The target is an Hpt domain-containing protein from an unclassified Methylobacterium.

Target sequence, possibly a single domain of the protein: MPDRPSSEEVSLQAVEDHPIYDSDTLAELEVMFGRSHLMDLLSRLKVEIGSRLNGSASDRATLGHDAHTLLSVSGSLGFTDLSRRCFEIERACLRGEDLAAPLHAARMAAAGAIRAITDLETQG

Starting nanobody, numbered sequentially along the chain: QVQLQESGGGLVQAGGSLRLSCAASGGTFIIVIMAWFRQAPGKAREFAAGIDLFFAGTDYEDSVKGRFTISRDNAKNTMYLQMNSLKPEDTAVYYCAALVTRLDEDPFDFKLERYWGKGTQVTVSS

Predicted starting complex, target first:
């Protein structure tokens, strides 16, 4: 299996030089809760990403609430890039700013997080 | 510094019920996950029940499913474990555990801190 992701995905991650998730954070959670329960929590995050970001949001208040929830849970689980993008959505919602760029960035980070969680679920 | 205080343990006959409480105090924090672990004599500490505070999701070990119910009173920063239909094999020290984060000046500075209570004894007599 090749170790080279597509150049667009690698370029975005390589430009920031940050992993999609913080391995030290997940290791600490695994020590406390065990691998089975950590994977359940990550699986739940994956579902929530899909329902809160990949749906059609027609209303800024709803999107802002969903972004705030994802900001907190993703950041706490070590998915810092997704957390940052969700903060940008929440901020734009609160300030009445354009949502196109922050929403696109968040959906890209969400796709990366979902792939990473899926890979973690199969590695163990 | 966050402190966890368990209460509600004691001696109960098989088939009986107990309600454990865990109160969190000690500053400004956001609780990510709270859980009950238990340690029977001579055994490792094992997860019993947990609740995540983002989605109100609950999780239980199979041996307690249907008998134990975890809940939280957010206004009091207190988690509860309702234990019904208790069996002698539920005898253990029950520990409250919490994973918390501080939301200070920077919303991206997530520092997870793990806290354990001192434990409360539950003894189920046959």
């Amino acid at each position: 299996m090749p170790d080279r992701p597509s150049s667009e995905e690698v370029s975005l991650q390589a430009v920031e030089d940050h992993p999609i998730y913080d391995s030290d954070t997940l290791a600490e959670l695994e020590v406390m809760f065990g691998r089975s329960h950590l994977m359940d929590l990550l699986s739940r995050l994956k579902v929530e990403i899909g329902s809160r970001l990949n749906g059609s949001a027609s209303d800024r208040a709803t999107l802002g609430h969903d972004a705030h929830t994802l900001l907190s849970v993703s950041g706490s689980l070590g998915f810092t890039d997704l957390s940052r993008r969700c903060f940008e959505i929440e901020r734009a919602c609160l300030r009445g700013e354009d949502l196109a760029a922050p929403l696109h960035a968040a959906r890209m980070a969400a796709a990366g997080a979902i792939r990473a969680i899926t890979d973690l679920e199969t590695q163990g | 510094q966050v402190q966890l205080q368990e209460s509600g343990g004691g001696l109960v006959q098989a088939g009986g019920s107990l309600r454990l409480s865990c109160a969190a105090s000690g500053g400004t924090f956001i609780i990510v996950i709270m859980a009950w672990f238990r340690q029977a004599p001579g055994k490792a500490r094992e997860f019993a029940a947990g609740i995540d505070l983002f989605f109100a999701g609950t999780d239980y070990e199979d041996s307690v499913k249907g008998r134990f119910t975890i809940s939280r009173d957010n206004a009091k920063n207190t988690m509860y474990l309702q234990m019904n239909s208790l069996k002698p094999e539920d005898t253990a020290v029950y520990y409250c555990a919490a994973l918390v984060t501080r939301l200070d000046e920077d919303p991206f500075d997530f520092k997870l801190e793990r806290y354990w209570g001192k434990g409360t004894q539950v003894t189920v007599s046959s």

All structures and binding effects described here are computed, not measured.

## Trial 1: Phe55

The edit is Phe55 to Ile in the binder's CDR2, where the ring lies against target Arg44, Glu48, Thr69 and Val73. Predicted binding is reduced, and the variant has no reliable docking position. A shorter, branched side chain probably cannot span this patch as a ring does.

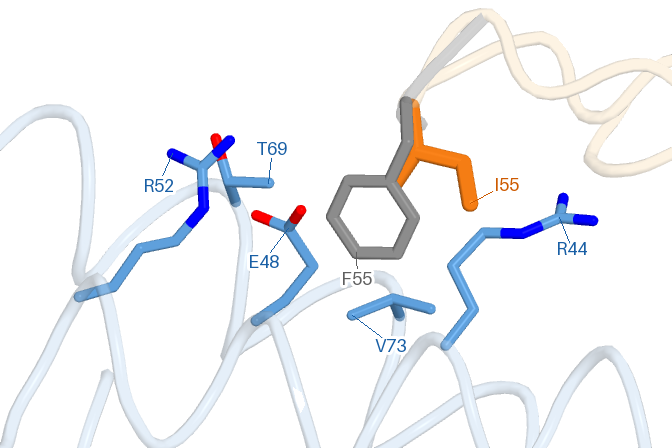
Phe55 to Ile, overlaid on the earlier pose, with the old side chain gray, the new one orange and target residues, including Arg44, Glu48 and Val73, blue. These views use one predicted model apiece and draw its polar contacts as dashes; the text goes by what most predictions agree on, which may be fewer bonds.

## Trial 2: Val32, Phe110, Arg114

This trial combines Val32 to Tyr in CDR1 with Phe110 to Pro and Arg114 to Asp in CDR3. Val32 touches target Ser76, Phe110 covers target Ser72 and Gly75, and Arg114 forms a salt bridge with target Glu28 while contacting Met32. The variant ranks worse, and its placement is uncertain. Aspartate could repel Glu28 and proline could distort the loop, but the effects cannot be separated.

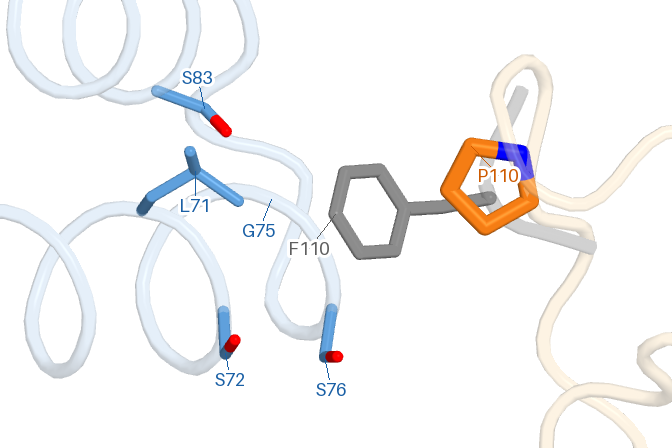
Phe110 to Pro, overlaid on the earlier pose, near target Ser72, Gly75 and Ser76.

## Trial 3: Leu53

Leu53 to Ala trims a CDR2 residue with no consistent target contact. The design ranks higher and becomes the baseline. Alanine makes no steady contact either, and binder Val32 loses its contact with target Ser76, so the contacts do not explain the gain.

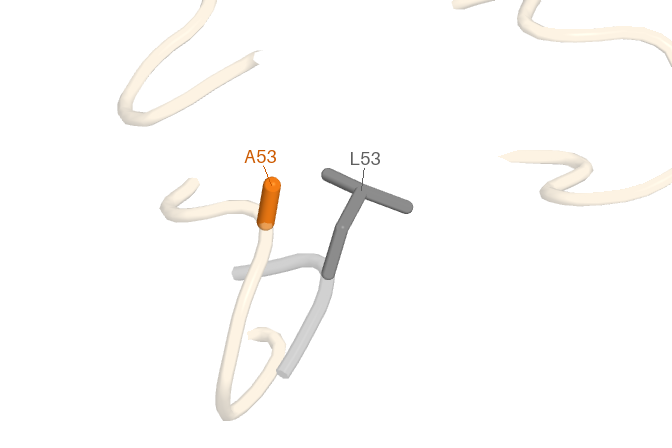
Leu53 to Ala, with no target residue near enough to draw.

## Trial 4: Ile33

In CDR1, Ile33 rests on target Leu29 and Phe33, and the edit is Ile33 to Ala. Predicted binding is essentially unchanged, so the baseline stands. Alanine keeps only the Phe33 contact, and binder Phe47 loses that same partner. Binder Ala35 now reaches target Met32, and binder Phe54 reaches target Leu41 and Leu77, which may compensate.

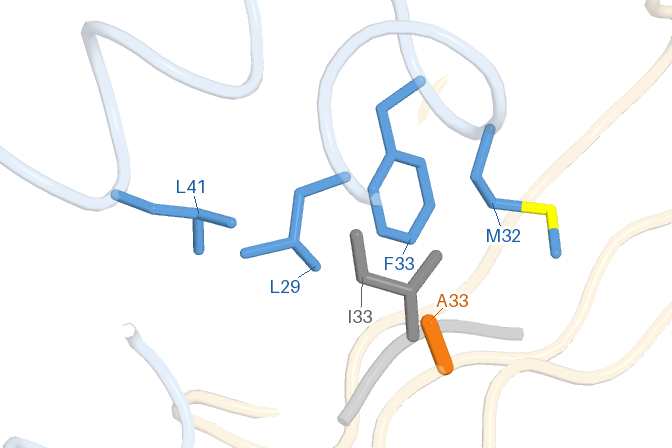
Ile33 to Ala among target Leu29, Met32, Phe33 and Leu41.

## Trial 5: Asp52, Phe54, Phe110

The edits are Asp52 to Gln and Phe54 to Tyr in CDR2, plus Phe110 to Ser. On the target, Asp52 touches Leu41, Phe54 touches Val73 and Ser76, and Phe110 touches Gly75 and Ser76. The calculation disfavors the combination and yields no dependable pose. With three contact residues altered, the cause remains open.

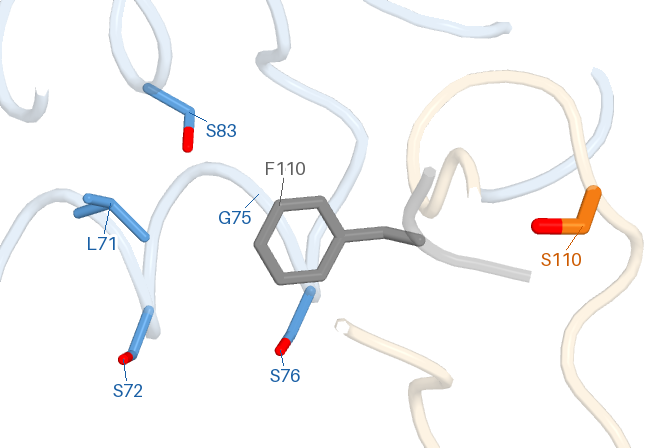
Phe110 to Ser, overlaid on the earlier pose, beside target Gly75 and Ser76.

## Trial 6: Arg114

Arg114 to Lys changes the binder's salt-bridge partner for target Glu28. The variant ranks about level and is not kept. Lysine lies against target Met32 without the bridge, and binder Val32 regains target Ser76. This particular ion pair seems dispensable, at least while the positive charge remains.

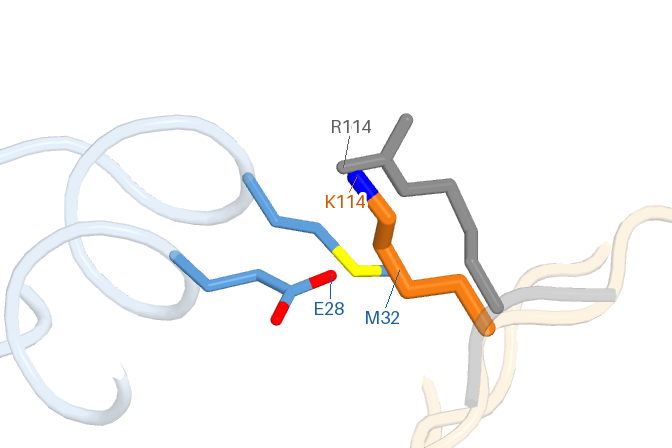
Arg114 to Lys beside target Glu28 and Met32.

## Trial 7: Ile33, Pro107, Phe110

Here Ile33 to Val joins Pro107 to Ile and Phe110 to Ser in CDR3. Ile33 contacts target Leu29 and Phe33, Pro107 has no regular partner, and Phe110 covers target Gly75 and Ser76. Predicted binding holds steady, as does the baseline. Valine preserves both contacts, Ile107 grazes target Leu71, and Ser110 has no lasting contact. In this combination, the ring at 110 appears expendable.

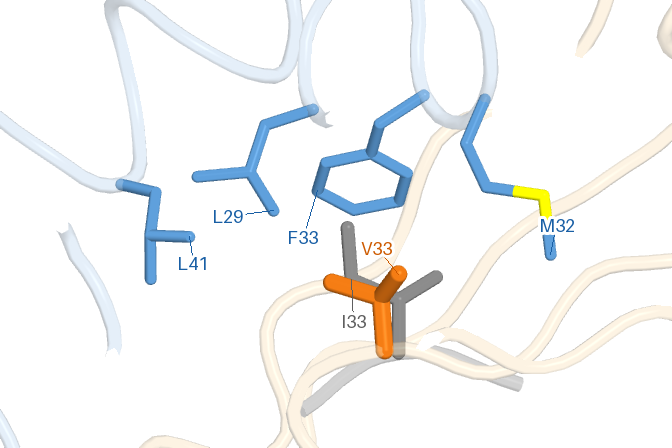
Ile33 to Val near target Leu29 and Phe33.

## Trial 8: Ala97

Ala97 to Ile enlarges a residue at the base of CDR3 that only brushes target Met32. The ranking is much the same, and the edit is dropped. Isoleucine sits properly against Met32, while binder Val32 and Phe55 pick up target Ser76 and Leu45, respectively. There seems to be room here, but little reward for filling it.

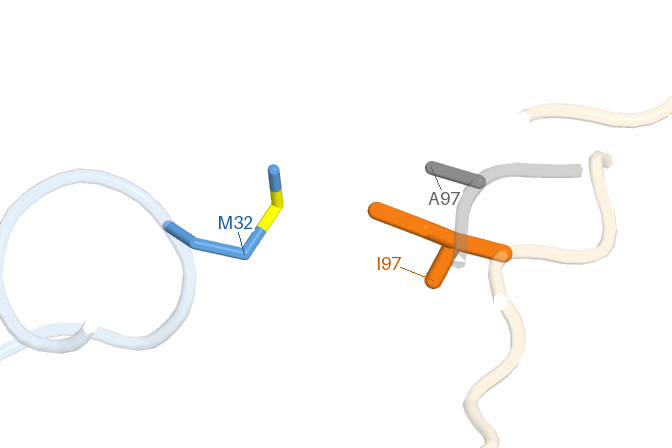
Ala97 to Ile next to target Met32.

## Trial 9: Asp52

Asp52 to Ser shortens and neutralizes the CDR2 residue lying against target Leu41. Predicted binding is sharply reduced, with no trustworthy pose. A carboxylate is no natural partner for leucine, so that contact hardly explains the loss. Aspartate may instead help shape the loop.

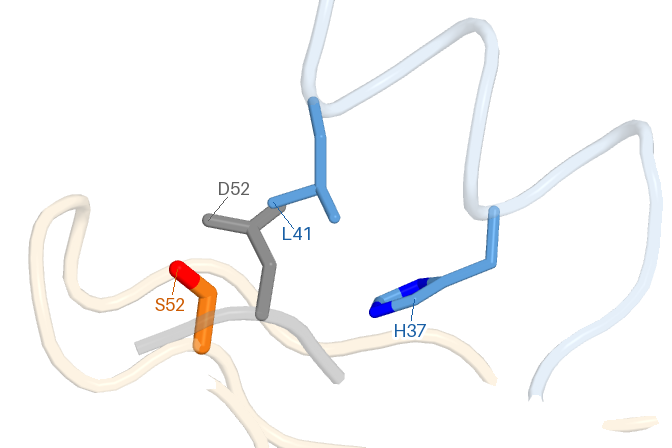
Asp52 to Ser near target His37 and Leu41.

## Trial 10: Phe110

Phe110 to Glu puts an acid where the binder's ring covers target Gly75 and Ser76. This ranks lower than the baseline. Glutamate retains only Gly75. Since serine was tolerated in trial 7, the cost may come less from losing the ring than from placing a charge against an uncharged stretch of helix.

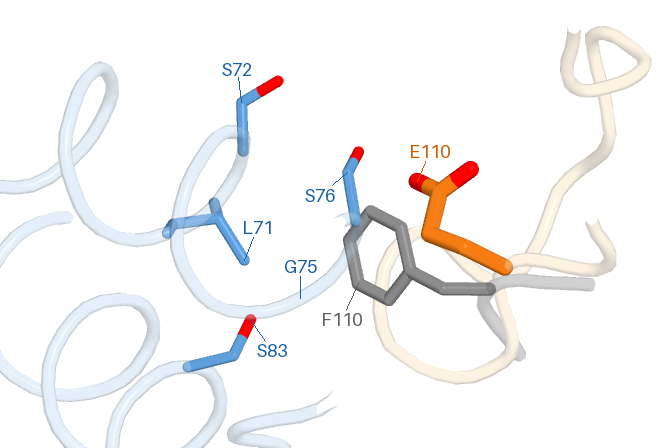
Phe110 to Glu by target Ser72, Gly75 and Ser76.

## Trial 11: Asp52

Asp52 to Val makes the binder residue facing target Leu41 hydrophobic. It is disfavored by the calculation. Valine still meets Leu41, but the pose shifts. Some contacts appear elsewhere, while binder Phe54, Phe55 and Leu99 lose target Ser76, Leu41 and Met32, respectively. This again suggests that aspartate helps position CDR2.

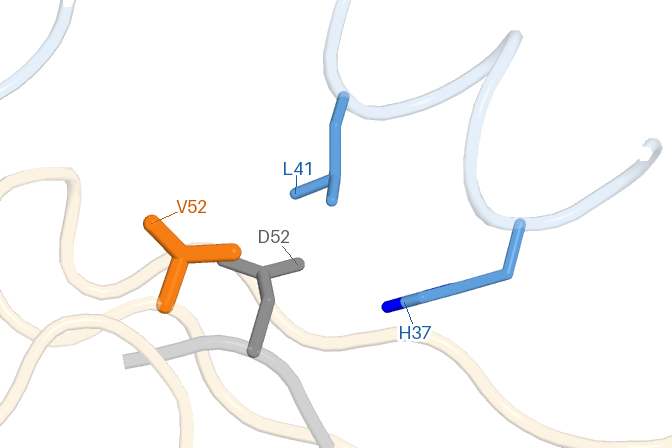
Asp52 to Val beside target His37 and Leu41.

## Trial 12: Gly50, Phe54, Phe110

Gly50 to Ile in CDR2 comes with Phe54 to Leu and Phe110 to Leu. Gly50 has no stable target contact, Phe54 meets target Val73 and Ser76, and Phe110 meets target Gly75 and Ser76. The design ranks far worse and cannot be placed with confidence. Crowding at position 50 or the loss of flat rings could be responsible.

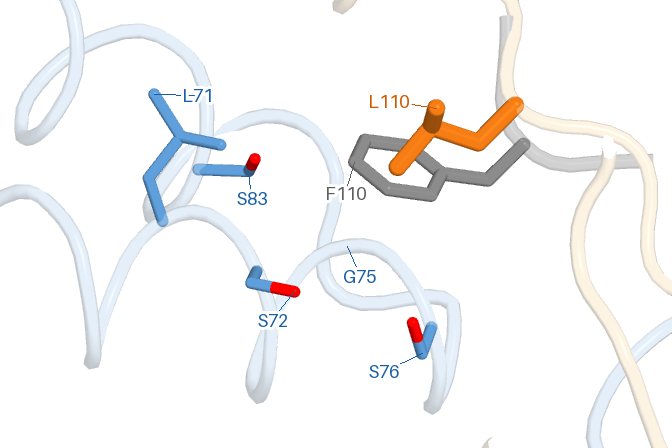
Phe110 to Leu near target Gly75 and Ser76.

## Trial 13: Met34, Asp52, Leu99

The edits are Met34 to Val in CDR1, Asp52 to Thr, and Leu99 to Trp in CDR3. Met34 skims target Phe33, Asp52 touches target Leu41, and Leu99 rests on target Leu29 and Met32. Predicted binding is reduced. Val34 loses contact, Thr52 keeps Leu41, and Trp99 adds Phe33, while binder Phe54 and Phe110 both leave target Ser76. Replacing Asp52 is a plausible cause given the single edits there, though it is not isolated.

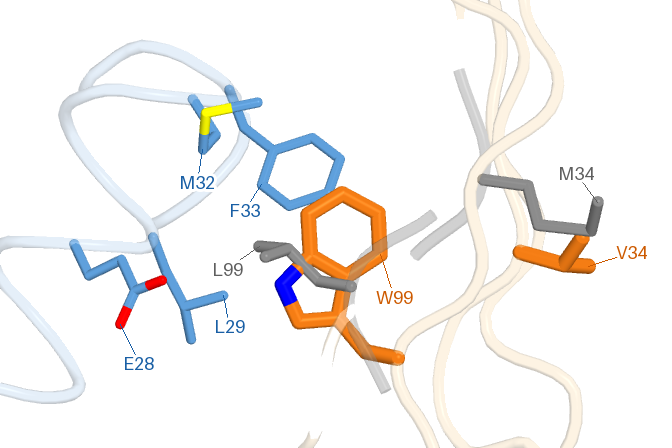
Leu99 to Trp and Met34 to Val, with target Glu28, Leu29, Met32 and Phe33.

## Trial 14: Ile33

Ile33 to Leu moves the branch point of a side chain contacting target Leu29 and Phe33. The variant ranks no better or worse to speak of, and the baseline stays. Leucine holds only Phe33. As with alanine, this suggests that modest nonpolar contact suffices here.

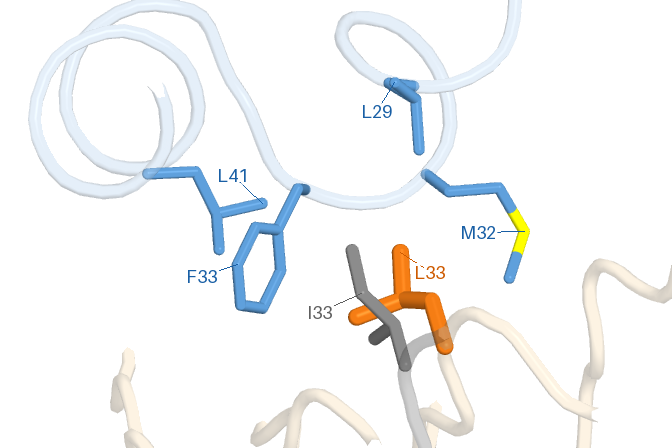
Ile33 to Leu near target Leu29 and Phe33.

## Trial 15: Phe108

Phe108 to Tyr adds a hydroxyl to the CDR3 ring lying on target Arg84 and Phe87. Predicted binding is about unchanged, and phenylalanine stays. Tyrosine keeps Phe87 but loses Arg84, while elsewhere binder Asp59 gains a hydrogen bond to target His37. Either ring seems adequate against Phe87.

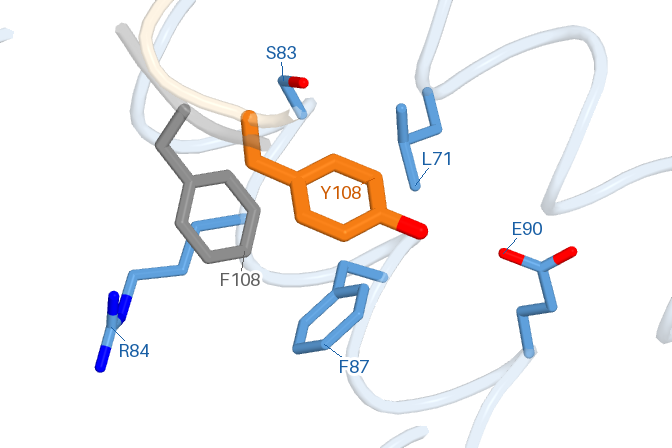
Phe108 to Tyr beside target Arg84 and Phe87.

## Trial 16: Met34, Phe55, Asp59

This trial brings together Met34 to Ser, Phe55 to Trp and, also in CDR2, Asp59 to Pro. Met34 grazes target Phe33, Phe55 contacts target Leu41, Arg44 and Glu48, and Asp59 lightly touches target Phe33 and His37. Predicted binding is greatly improved, and all three edits enter the baseline.

Tryptophan keeps the old contacts and adds target Leu45 and Val73. Proline settles against Phe33 and His37, while Ser34 remains marginal. The larger ring probably fills its patch better, and proline removes an acid that lay near target Asp40 in the starting design. No edit can take sole credit.

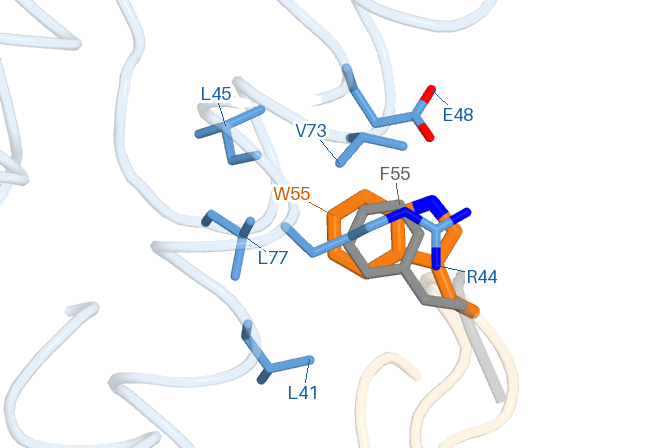
Phe55 to Trp among target Leu41, Arg44, Leu45, Glu48 and Val73.

## Trial 17: Ile33, Phe54, Gly57

Ile33 to Val accompanies Phe54 to Val and Gly57 to Ser in CDR2. Ile33 now touches target Leu29, Met32 and Phe33, Phe54 spans target Leu41, Val73, Ser76 and Leu77, and Gly57 has no steady partner. The variant ranks lower. Val33 keeps its contacts and Ser57 brushes target His37 and Leu41, but Val54 gives up Leu41 and Ser76. The missing ring is the likeliest cause, though it is not tested alone.

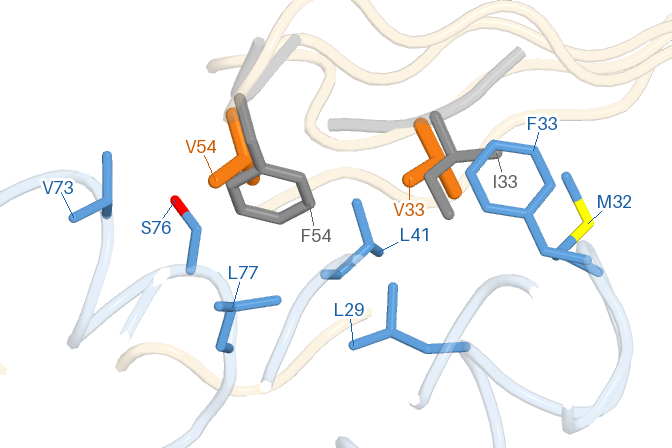
Phe54 to Val and Ile33 to Val, with target Leu29, Phe33, Val73 and Leu77.

## Trial 18: Gly57

Gly57 to Tyr puts a large side chain at a CDR2 position with no regular target contact. The calculation favors it, and it becomes the baseline. Tyrosine lies against target Phe33, His37, Asp40 and Arg44, and hydrogen-bonds to His37 and Asp40. A ring bearing a hydroxyl suits this partly aromatic, partly polar surface, which probably outweighs binder Phe54 losing target Leu41 and Leu77.

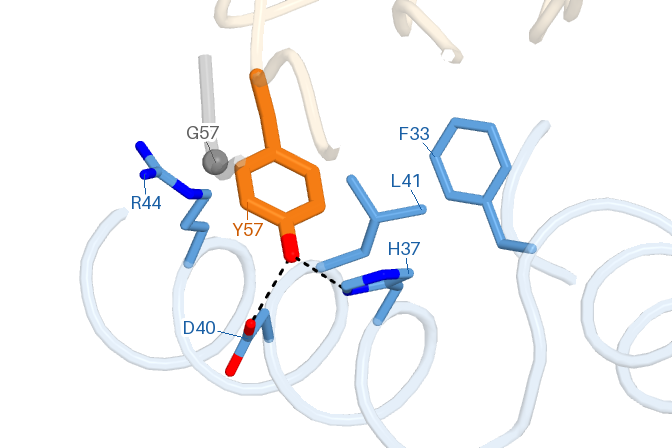
Gly57 to Tyr beside target Phe33, His37, Asp40 and Arg44.

## What the target wants

The best design carries Leu53 to Ala, Met34 to Ser, Phe55 to Trp, Asp59 to Pro and Gly57 to Tyr. It ranks far better than the start, and its interface is predicted with confidence.

Final sequence: QVQLQESGGGLVQAGGSLRLSCAASGGTFIIVISAWFRQAPGKAREFAAGIDAFWAYTPYEDSVKGRFTISRDNAKNTMYLQMNSLKPEDTAVYYCAALVTRLDEDPFDFKLERYWGKGTQVTVSS

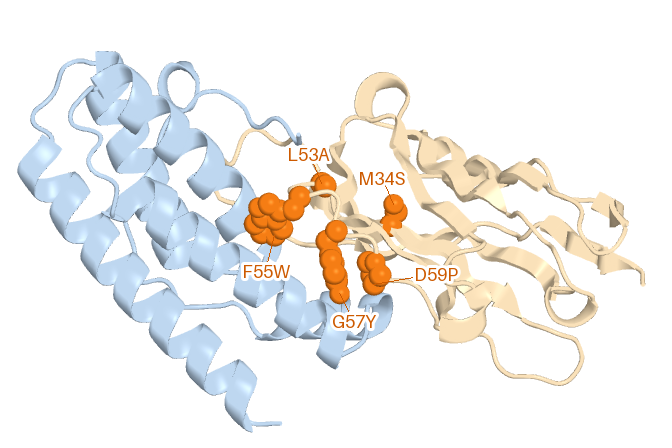
The final complex, with the target pale blue, the binder pale orange and side chains that differ from the start as orange spheres.

The predictions favor an aromatic CDR2. Trp55 spans target Leu41, Arg44, Leu45, Val73 and Leu77 and hydrogen-bonds to target Glu48. Tyr57 supplies a ring and hydrogen bonds at target His37 and Asp40, and Phe54 covers target Ser72, Val73 and Ser76. They also favor alanine over leucine at 53 and, as part of a combination, Pro59 against target Phe33 and His37.

The target's hydrophobic Leu29, Met32 and Phe33 patch is met by nonpolar binder residues, including Ile33, Phe37, Phe47 and Leu99, with latitude in size at 33 and 97. Either phenylalanine or tyrosine serves at 108 against target Phe87, and either arginine or lysine at 114 near target Glu28.

The calculations argue against replacing Asp52, shrinking Phe55 to isoleucine or putting glutamate at 110. Every variant that changed Phe54 also ranked lower, though always in company with other edits.